Fitting a helical minibinder to a maize glutathione S-transferase

The site posed a problem of mixed chemistry. Its largely helical surface carried leucines, methionines and valines, which suit nonpolar partners, alongside glutamates, asparagines and serines, which need hydrogen bonds once water is displaced. A binder had to satisfy both.

The target was the C-terminal domain of glutathione S-transferase 1 from Zea mays: NLEEAAMVDVWIEVEANQYTAALNPILFQVLISPMLGGTTDQKVVDENLEKLKKVLEVYEARLTKCKYLAGDFLSLADLNHVSVTLCLFATPYASVLDAYPHVKAWWSGLMERPSVQKVAALMKPSA

The starting design was a 91-residue minibinder: SPRSLIATIFFYLLHQFRRAIRANSPDSKRDLVRLFRRIIKRMDELYGDDPLYKRIKKFLERMIRILKKDGNDDREAIELMREVVEFFLEQ

A model of the two together, with the target as the first chain:
């Protein structure tokens, strides 16, 4: 279906250019910079958290209308969020999703997938 | 946990790799290769003996080779992604 394929392409670009564009600076400052011997620049984190919240408002509105980002069907547009969002859960900032119940439900649904659960289990700290 | 952190760093880099291949920008590929090398150097110091890291490092080095190639050969990147999925499903 050409309309569905076009919508998948749109939301793949939204992931790359909006969602991940806001999330990557947070992940770099919190996860990567300290590993490389630097420090976390909290101003960069705070600024990009505000950008991410604005992106999530758009996601929230979309997900009130459709089960998945591109429509009422699962697609690559949804699955492209998995690895980078799992990285968010390795930071103190995953609670940003709590203000967006349809986003949170969408994420919980993706986490029910066995392949996603295997990756998530590898990334969880041991007790 | 070293395993948890190793996996997290790997999936962060894998995501950046996918974005750089899609964007097909020589500058972003070059910047990413520099970042990969800095991270590998640090991971060697911290986790050089870790069995998971040793396996992951091979994938990271393959990503660097793909990023450094002239042109855009998606077949090699797709095959790498398939091998990564198979590796982590076996864990």
């Amino acid at each position: 279906n050409l309309e569905e394929a076009a919508m998948v392409d749109v939301w793949i670009e939204v992931e790359a250019n909006q969602y991940t564009a806001a999330l990557n600076p947070i992940l770099f400052q919190v996860l990567i910079s300290p590993m490389l011997g630097g420090t976390t620049d909290q101003k960069v984190v705070d600024e990009n958290l505000e950008k991410l919240k604005k992106v999530l408002e758009v996601y929230e509105a979309r997900l009130t209308k459709c089960k998945y980002l591109a429509g009422d069907f699962l697609s690559l547009a949804d699955l492209n969020h998995v690895s980078v969002t799992l990285c968010l859960f390795a930071t103190p900032y995953a609670s940003v999703l709590d203000a967006y119940p349809h986003v949170k439900a969408w994420w919980s649904g993706l986490m029910e997938r066995p392949s996603v659960q295997k990756v998530a289990a590898l990334m969880k700290p041991s007790a | 946990s070293p395993r948890s952190l190793i996996a997290t760093i790997f999936f962060y880099l894998l995501h950046q790799f996918r974005r750089a291949i899609r964007a097909n920008s020589p500058d972003s590929k070059r910047d990413l290769v520099r970042l990969f090398r800095r991270i590998i150097k640090r991971m060697d110091e911290l986790y050089g003996d870790d069995p998971l890291y040793k396996r992951i490092k091979k994938f990271l080095e393959r990503m660097i080779r793909i990023l450094k190639k002239d042109g855009n050969d998606d077949r090699e990147a797709i095959e790498l992604m398939r091998e990564v999925v198979e590796f982590f499903l076996e864990q």

The binder's first helix lay across the site, while its second reached the target's Ile32, Met35 and Leu36, and its fourth met the target's Lys118 and Leu122. All structures and binding effects described here were computed, not observed in experiments. Changes always refer to binder residues, and the starting design served as the first best design so far.

1. Changing Tyr12 to Phe and Gln16 to His, both in the first helix, was predicted to be strongly detrimental to binding. Phe12 stayed against the target's Leu27 and Ile32 and added Phe28, while His16 kept the hydrogen bond to the target's Asn24. The binder's Arg19 lost its bond to the backbone of the target's Ala16, but the contacts hardly explained so large a drop. Neither change was kept.

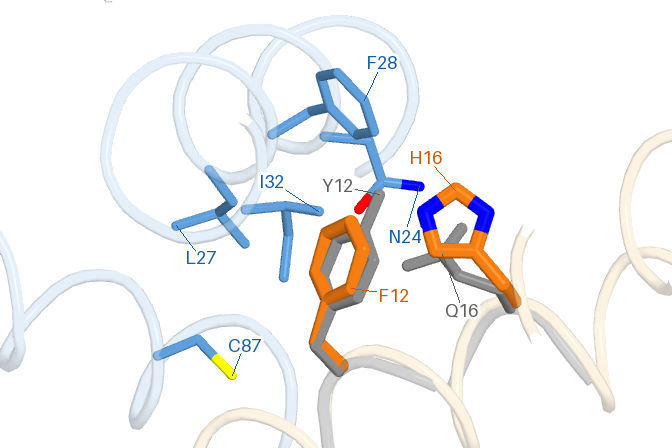
Tyr12 to Phe and Gln16 to His are shown near the target's Asn24, Leu27, Phe28 and Ile32, with old side chains gray, new ones orange and target residues blue. Each close-up shows one of several predicted models, with close polar atoms joined by dashes; only those that persist from model to model count as bonds in the text.

2. With Gln16 to Asn and Asp74 to Arg, predicted binding improved. The shorter amide still hydrogen-bonded to the target's Asn24, perhaps with less flexibility to give up, and the binder's Arg18 gained a salt bridge to the target's Glu15. Position 74, in the fourth helix, made no lasting contact with either charge. The credit could not be divided, and both changes entered the best design so far.

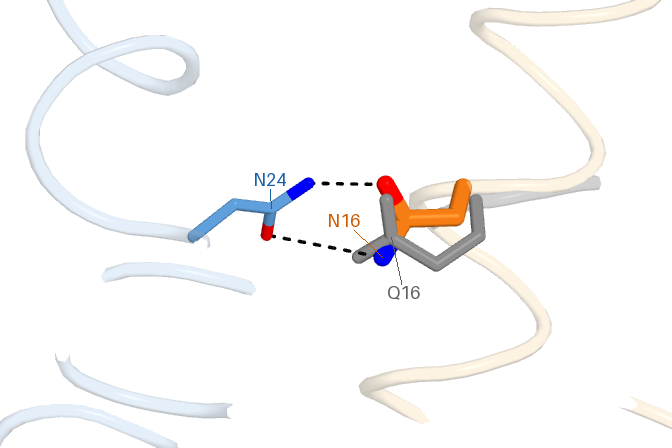
Gln16 to Asn is shown beside the target's Asn24.

3. The variant with Arg18 to Gly and Arg19 to Leu was computed to bind about as well as the best design so far. Gly18 gave up the target's Glu15 and Asn80, but the binder's Arg22 moved its salt bridge from Glu13 to Glu15, possibly compensating. Leu19 lost a backbone hydrogen bond yet still covered the target's Ala16 and Thr20, a job that a nonpolar side chain can do. The pair was not adopted.

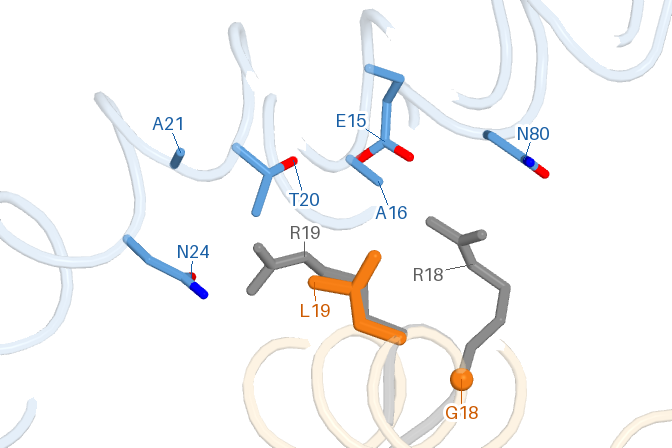
Arg18 to Gly and Arg19 to Leu are shown with the target's Glu15, Ala16, Thr20 and Asn80.

4. Leu35 to Thr and Arg38 to Lys, in the second helix, gave modelled binding indistinguishable from the best design so far. Leu35 had only grazed the target's Phe28, Ile32 and Leu36, and Thr35 fell out of reach. Lys38 brushed the target's Leu36, where arginine had rested more firmly. These contacts seemed peripheral, and neither change was retained.

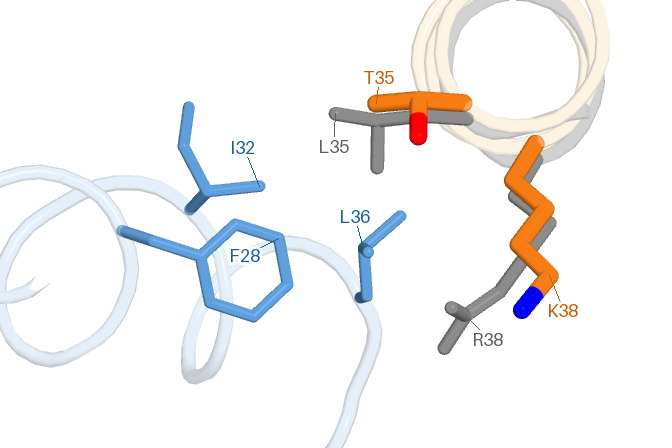
Leu35 to Thr and Arg38 to Lys are shown near the target's Phe28, Ile32 and Leu36.

5. Phe11 to Tyr with Arg42 to Tyr was expected to harm binding greatly. Tyr11 met the same target residues as before, Ser83, Val119 and Met123, but brought a hydroxyl into mostly nonpolar surroundings. Tyr42 stayed against the target's Met35 and Leu36, shifting its hydrogen bond from the backbone of the former to that of the latter. Burying the hydroxyl or losing the flexible, charged arginine might have been costly, and both changes were dropped.

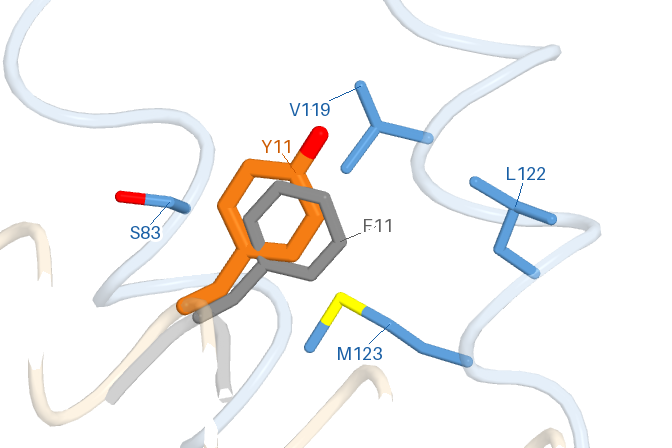
Phe11 to Tyr is shown among the target's Ser83, Val119, Leu122 and Met123.

6. With Ser1 to Arg and Phe88 to Met, predicted binding held. The binder's first residue lay against the target's Pro125 either way. Met88 kept the target's Leu122 and added Val119, suggesting that a flexible nonpolar chain could replace the ring. Elsewhere, the binder's His15 lost its bond to the target's Ser83, and Arg18 traded its salt bridge for a hydrogen bond to the target's Asn80. The best design so far stood.

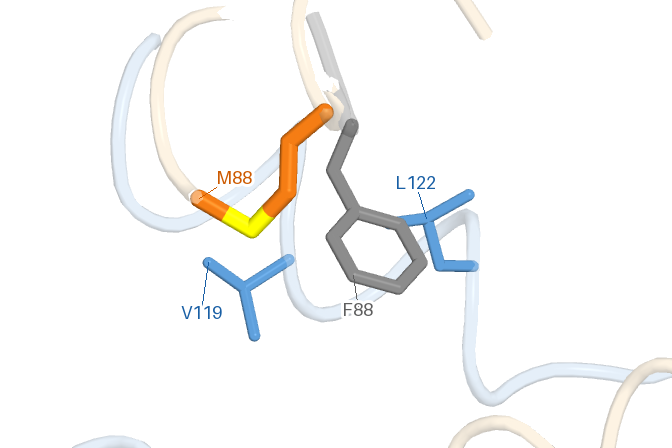
Phe88 to Met is shown against the target's Val119 and Leu122.

7. The variant with Tyr12 to Phe and Leu46 to Arg was computed to bind much like the best design so far. Phe12 preserved the packing against the target's Leu27 and Ile32, so the hydroxyl appeared dispensable, which cast suspicion on His16 in trial 1. Arg46, in the second helix, lost only a faint touch on the target's Met35. Neither change was carried forward.

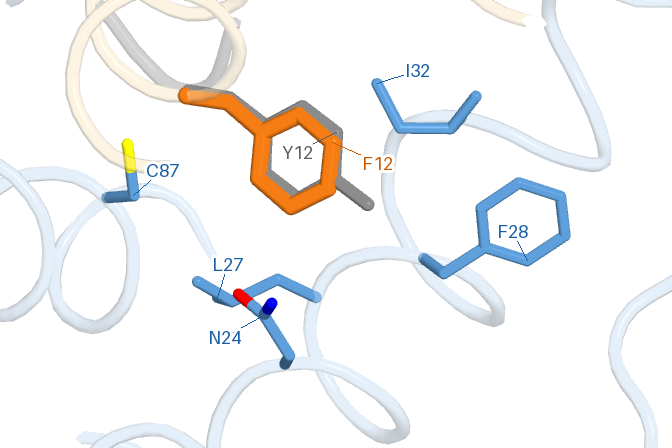
Tyr12 to Phe is shown near the target's Leu27, Phe28 and Ile32.

8. Tyr12 to Arg, Arg18 to Ala, Leu35 to Ile and Ile39 to Leu together gave far inferior predicted binding. The variant could not be placed reliably on the target, so its contacts were unknown. A charge in place of the ring against the target's Leu27 and Ile32 was a plausible cause. However, the set also removed the salt bridge to the target's Glu15 and reshaped nonpolar side chains facing its Ile32. It was discarded.

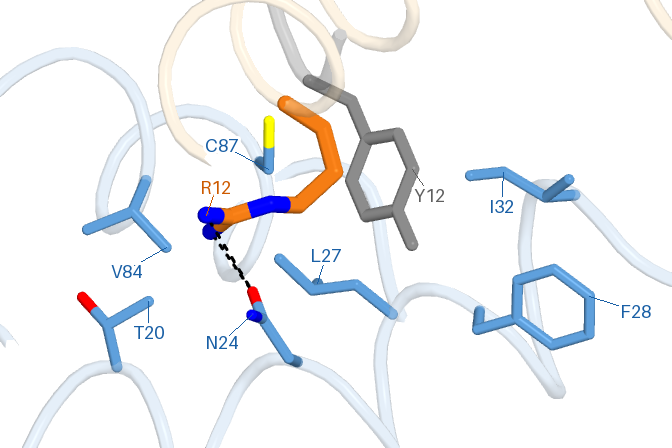
Tyr12 to Arg is shown with the target's Asn24, Leu27, Phe28 and Ile32.

9. Thr8 to Leu, Phe11 to Leu, Asn16 to His and Arg18 to Thr were predicted to be highly detrimental in combination. Leu8 newly reached the target's Leu31 and Ala90, and Leu11 its Leu86 and Cys87, but broader contact did not mean a better fit. Thr18 left the target, and the binder's His15 lost its bond to the target's Glu15. His16 still bonded to the target's Asn24, yet again appeared in a much poorer design. None was kept.

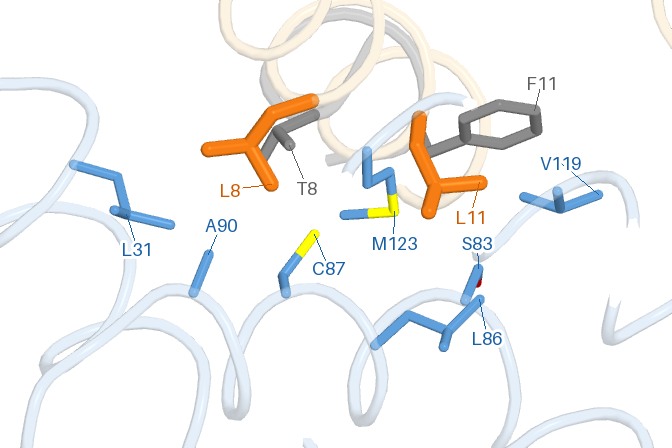
Thr8 to Leu and Phe11 to Leu are shown with the target's Leu31, Leu86, Cys87, Ala90 and Met123.

10. With Ile9 to Met, His15 to Ser, Arg22 to Phe and Arg42 to Trp, modelled binding worsened sharply. Met9 stayed on the target's Met35, but Ser15 lost the hydrogen bonds to its Glu15, Thr20 and Ser83, probably being too short to span them. Phe22 forfeited the salt bridge to the target's Glu13, which the binder's Asn24 now engaged, and Trp42 lost the bond to the target's Met35 backbone. These polar losses could explain the decline, and the set was rejected.

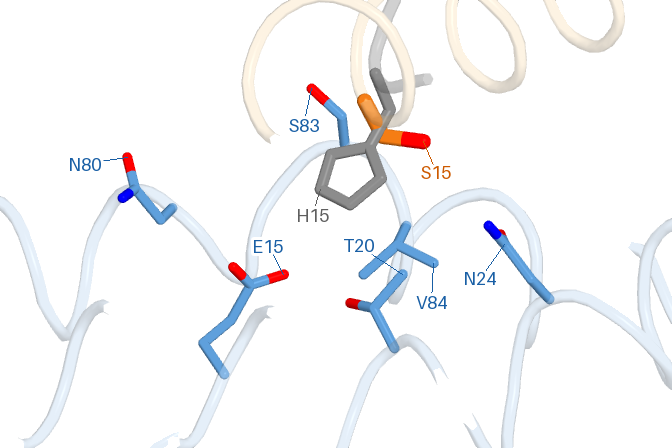
His15 to Ser is shown among the target's Glu15, Thr20, Ser83 and Val84.

11. The variant with Arg3 to Lys, Phe11 to Val, Arg19 to Leu and Ile39 to Val was computed to bind more tightly than the best design so far. Val11 kept the target's Ser83 and Met123 and exchanged Val119 for Cys87. The binder's Phe88 took up Val119 and its His15 settled against Ser83, so a smaller residue at 11 may have allowed closer seating. Lys3 still skimmed the target's Leu122, Leu19 covered its Ala16 and Thr20, and Val39 kept its Met35 while releasing Ile32. No change was isolated, and all four were carried forward.

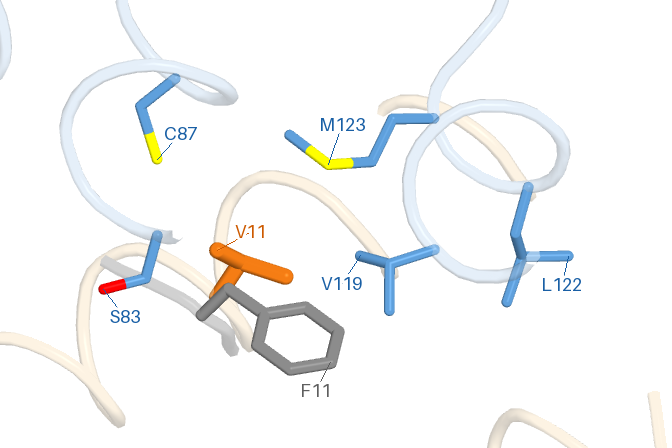
Phe11 to Val is shown with the target's Ser83, Cys87, Val119 and Met123.

12. Ser4 to Gly, Ala7 to Met, Leu52 to Phe and Gln91 to Asp left expected binding indistinguishable from the best design so far. Gly4 loosened contact with the target's Met123 and Lys124, while Met7 met the same Leu122 and Met123 as alanine had. Phe52, in the third helix, lost a marginal contact with the target's Leu122. Asp91 formed a salt bridge to the target's Lys118, but terminal ion pairs compete with water and often add little. The set was not adopted.

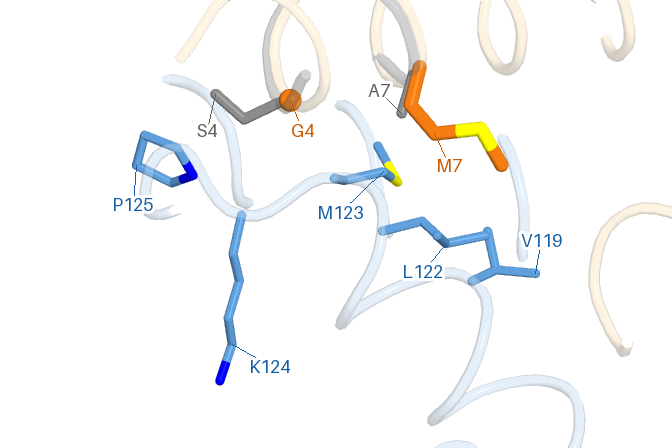
Ser4 to Gly and Ala7 to Met are shown beside the target's Leu122, Met123 and Lys124.

13. Ser1 to Tyr, Arg18 to Ser, Arg38 to Ile and Leu89 to Gln were together neutral for predicted binding. Tyr1 and Ser18 made no persistent contact, and the binder's Arg22 again switched to the target's Glu15. Ile38 rested on the target's Leu36, suggesting that this contact needed no charge. Gln89 exchanged the target's Ser115 for Lys118, bonding to it through the backbone. The best design so far remained.

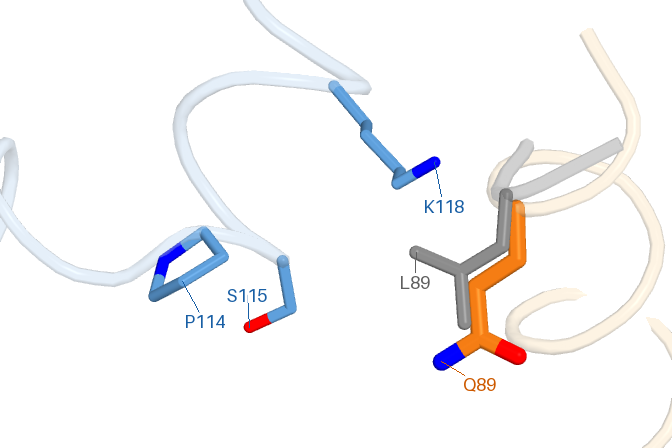
Leu89 to Gln is shown near the target's Pro114, Ser115 and Lys118.

14. With Ser4 to Ala, Val11 to Ala, Asn16 to Ser and Val39 to Phe, computed binding worsened. Ala4 preserved its contacts, but Ala11 lost the target's Ser83 and Cys87, and Ser16 lost the hydrogen bond to its Asn24. Both may have been too short. Phe39, despite its bulk, only brushed the target's Met35 and Leu36. The changes were set aside.

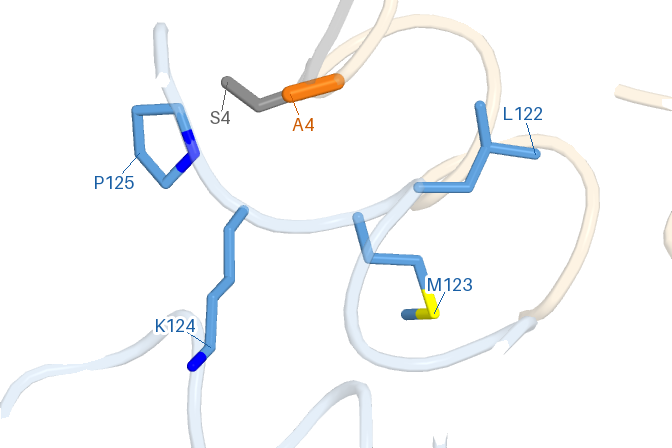
Ser4 to Ala is shown near the target's Leu122, Met123 and Lys124.

15. The variant with Leu5 to Glu and Phe88 to Leu was predicted to bind about the same as the best design so far. Glu5 grazed the target's Met35, where leucine had made no stable contact. Leu88 lay more loosely against the target's Val119 and Leu122, while the binder's Gln91 closed on Leu122. This edge appeared forgiving, and neither change was kept.

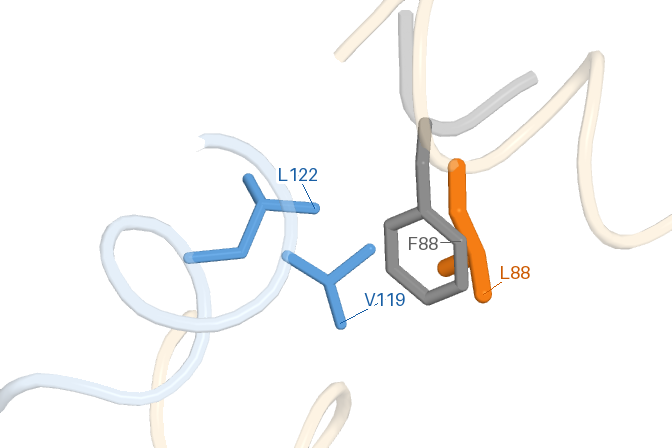
Phe88 to Leu is shown beside the target's Val119 and Leu122.

16. Leu5 to Glu, Tyr12 to Phe, Arg18 to Gly and Phe88 to Leu gave modelled binding on a par with the best design so far. Glu5 and Leu88 made the same light contacts as in trial 15. Phe12 added the target's Phe28 to Leu27 and Ile32, and the binder's Arg22 took over the target's Glu15 once Arg18 was gone. These tolerated changes did not add up to a gain and were not retained.

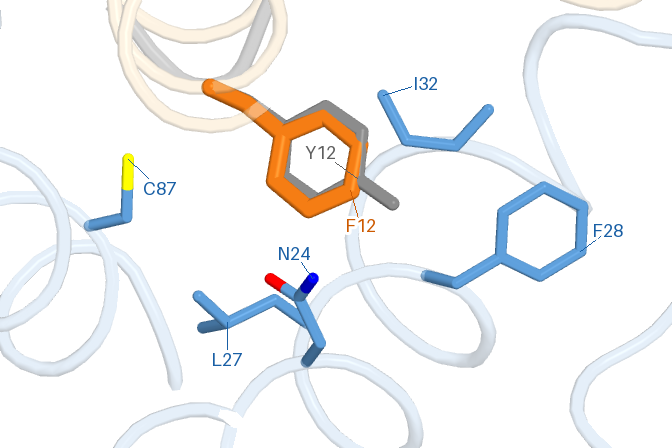
Tyr12 to Phe is shown with the target's Leu27, Phe28 and Ile32.

17. Ile9 to Thr, Tyr12 to Phe, Arg18 to Gly and Phe88 to Leu were jointly neutral for expected binding. The smaller, more polar Thr9 kept only slight contact with the target's Ile32 and Met35, suggesting that close packing there was not essential. Phe12, Gly18 and Leu88 behaved as in trial 16, and none of the changes was adopted.

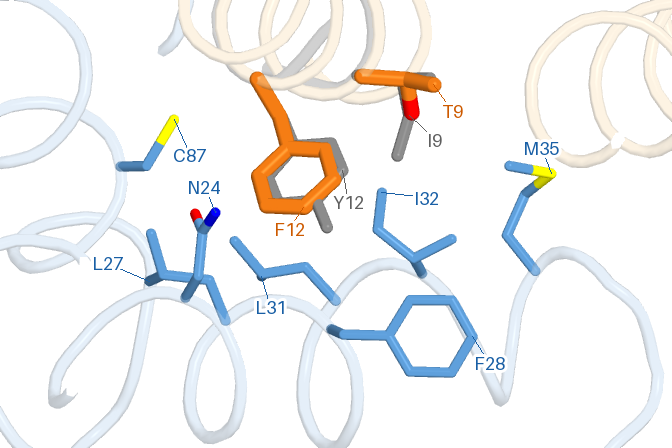
Ile9 to Thr and Tyr12 to Phe are shown near the target's Leu27, Phe28, Ile32 and Met35.

The overall best design came from trial 11. It carried Arg3 to Lys, Phe11 to Val, Gln16 to Asn, Arg19 to Leu, Ile39 to Val and Asp74 to Arg, and was predicted to bind better than the start, with a confidently modelled interface.

Its sequence was: SPKSLIATIFVYLLHNFRLAIRANSPDSKRDLVRLFRRVIKRMDELYGDDPLYKRIKKFLERMIRILKKDGNDRREAIELMREVVEFFLEQ

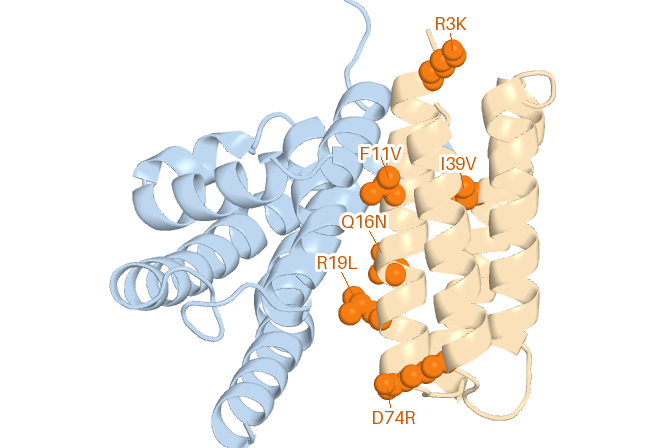
The whole final complex is shown with the target pale blue, the binder pale orange and the side chains that differ from the start as orange spheres.

The predictions favored an interface carried by the binder's first helix, though every preference was inferred from changes made in groups. Position 11 suited a compact valine against the target's Ser83, Cys87 and Met123, and position 12 an aromatic ring, tyrosine or phenylalanine, against its Leu27 and Ile32. His15 supplied hydrogen bonds to the target's Glu15, Thr20 and Ser83, and a short amide at 16 paired with its Asn24. Leucine sufficed at 19, and Arg18 appeared replaceable when Arg22 could serve the target's Glu15. In the second helix, Val39 and Arg42 held the target's Met35, while the chain ends and position 38 tolerated variety and position 88 accepted several nonpolar side chains.

The substitutions to avoid were those seen only in designs predicted to bind more weakly, notably leucine at 8; tyrosine, leucine or alanine at 11; arginine at 12; serine at 15; histidine or serine at 16; and aromatic rings at 22, 39 or 42. Overall, the predictions favored nonpolar side chains of matching size around a preserved polar center, rather than extra bulk.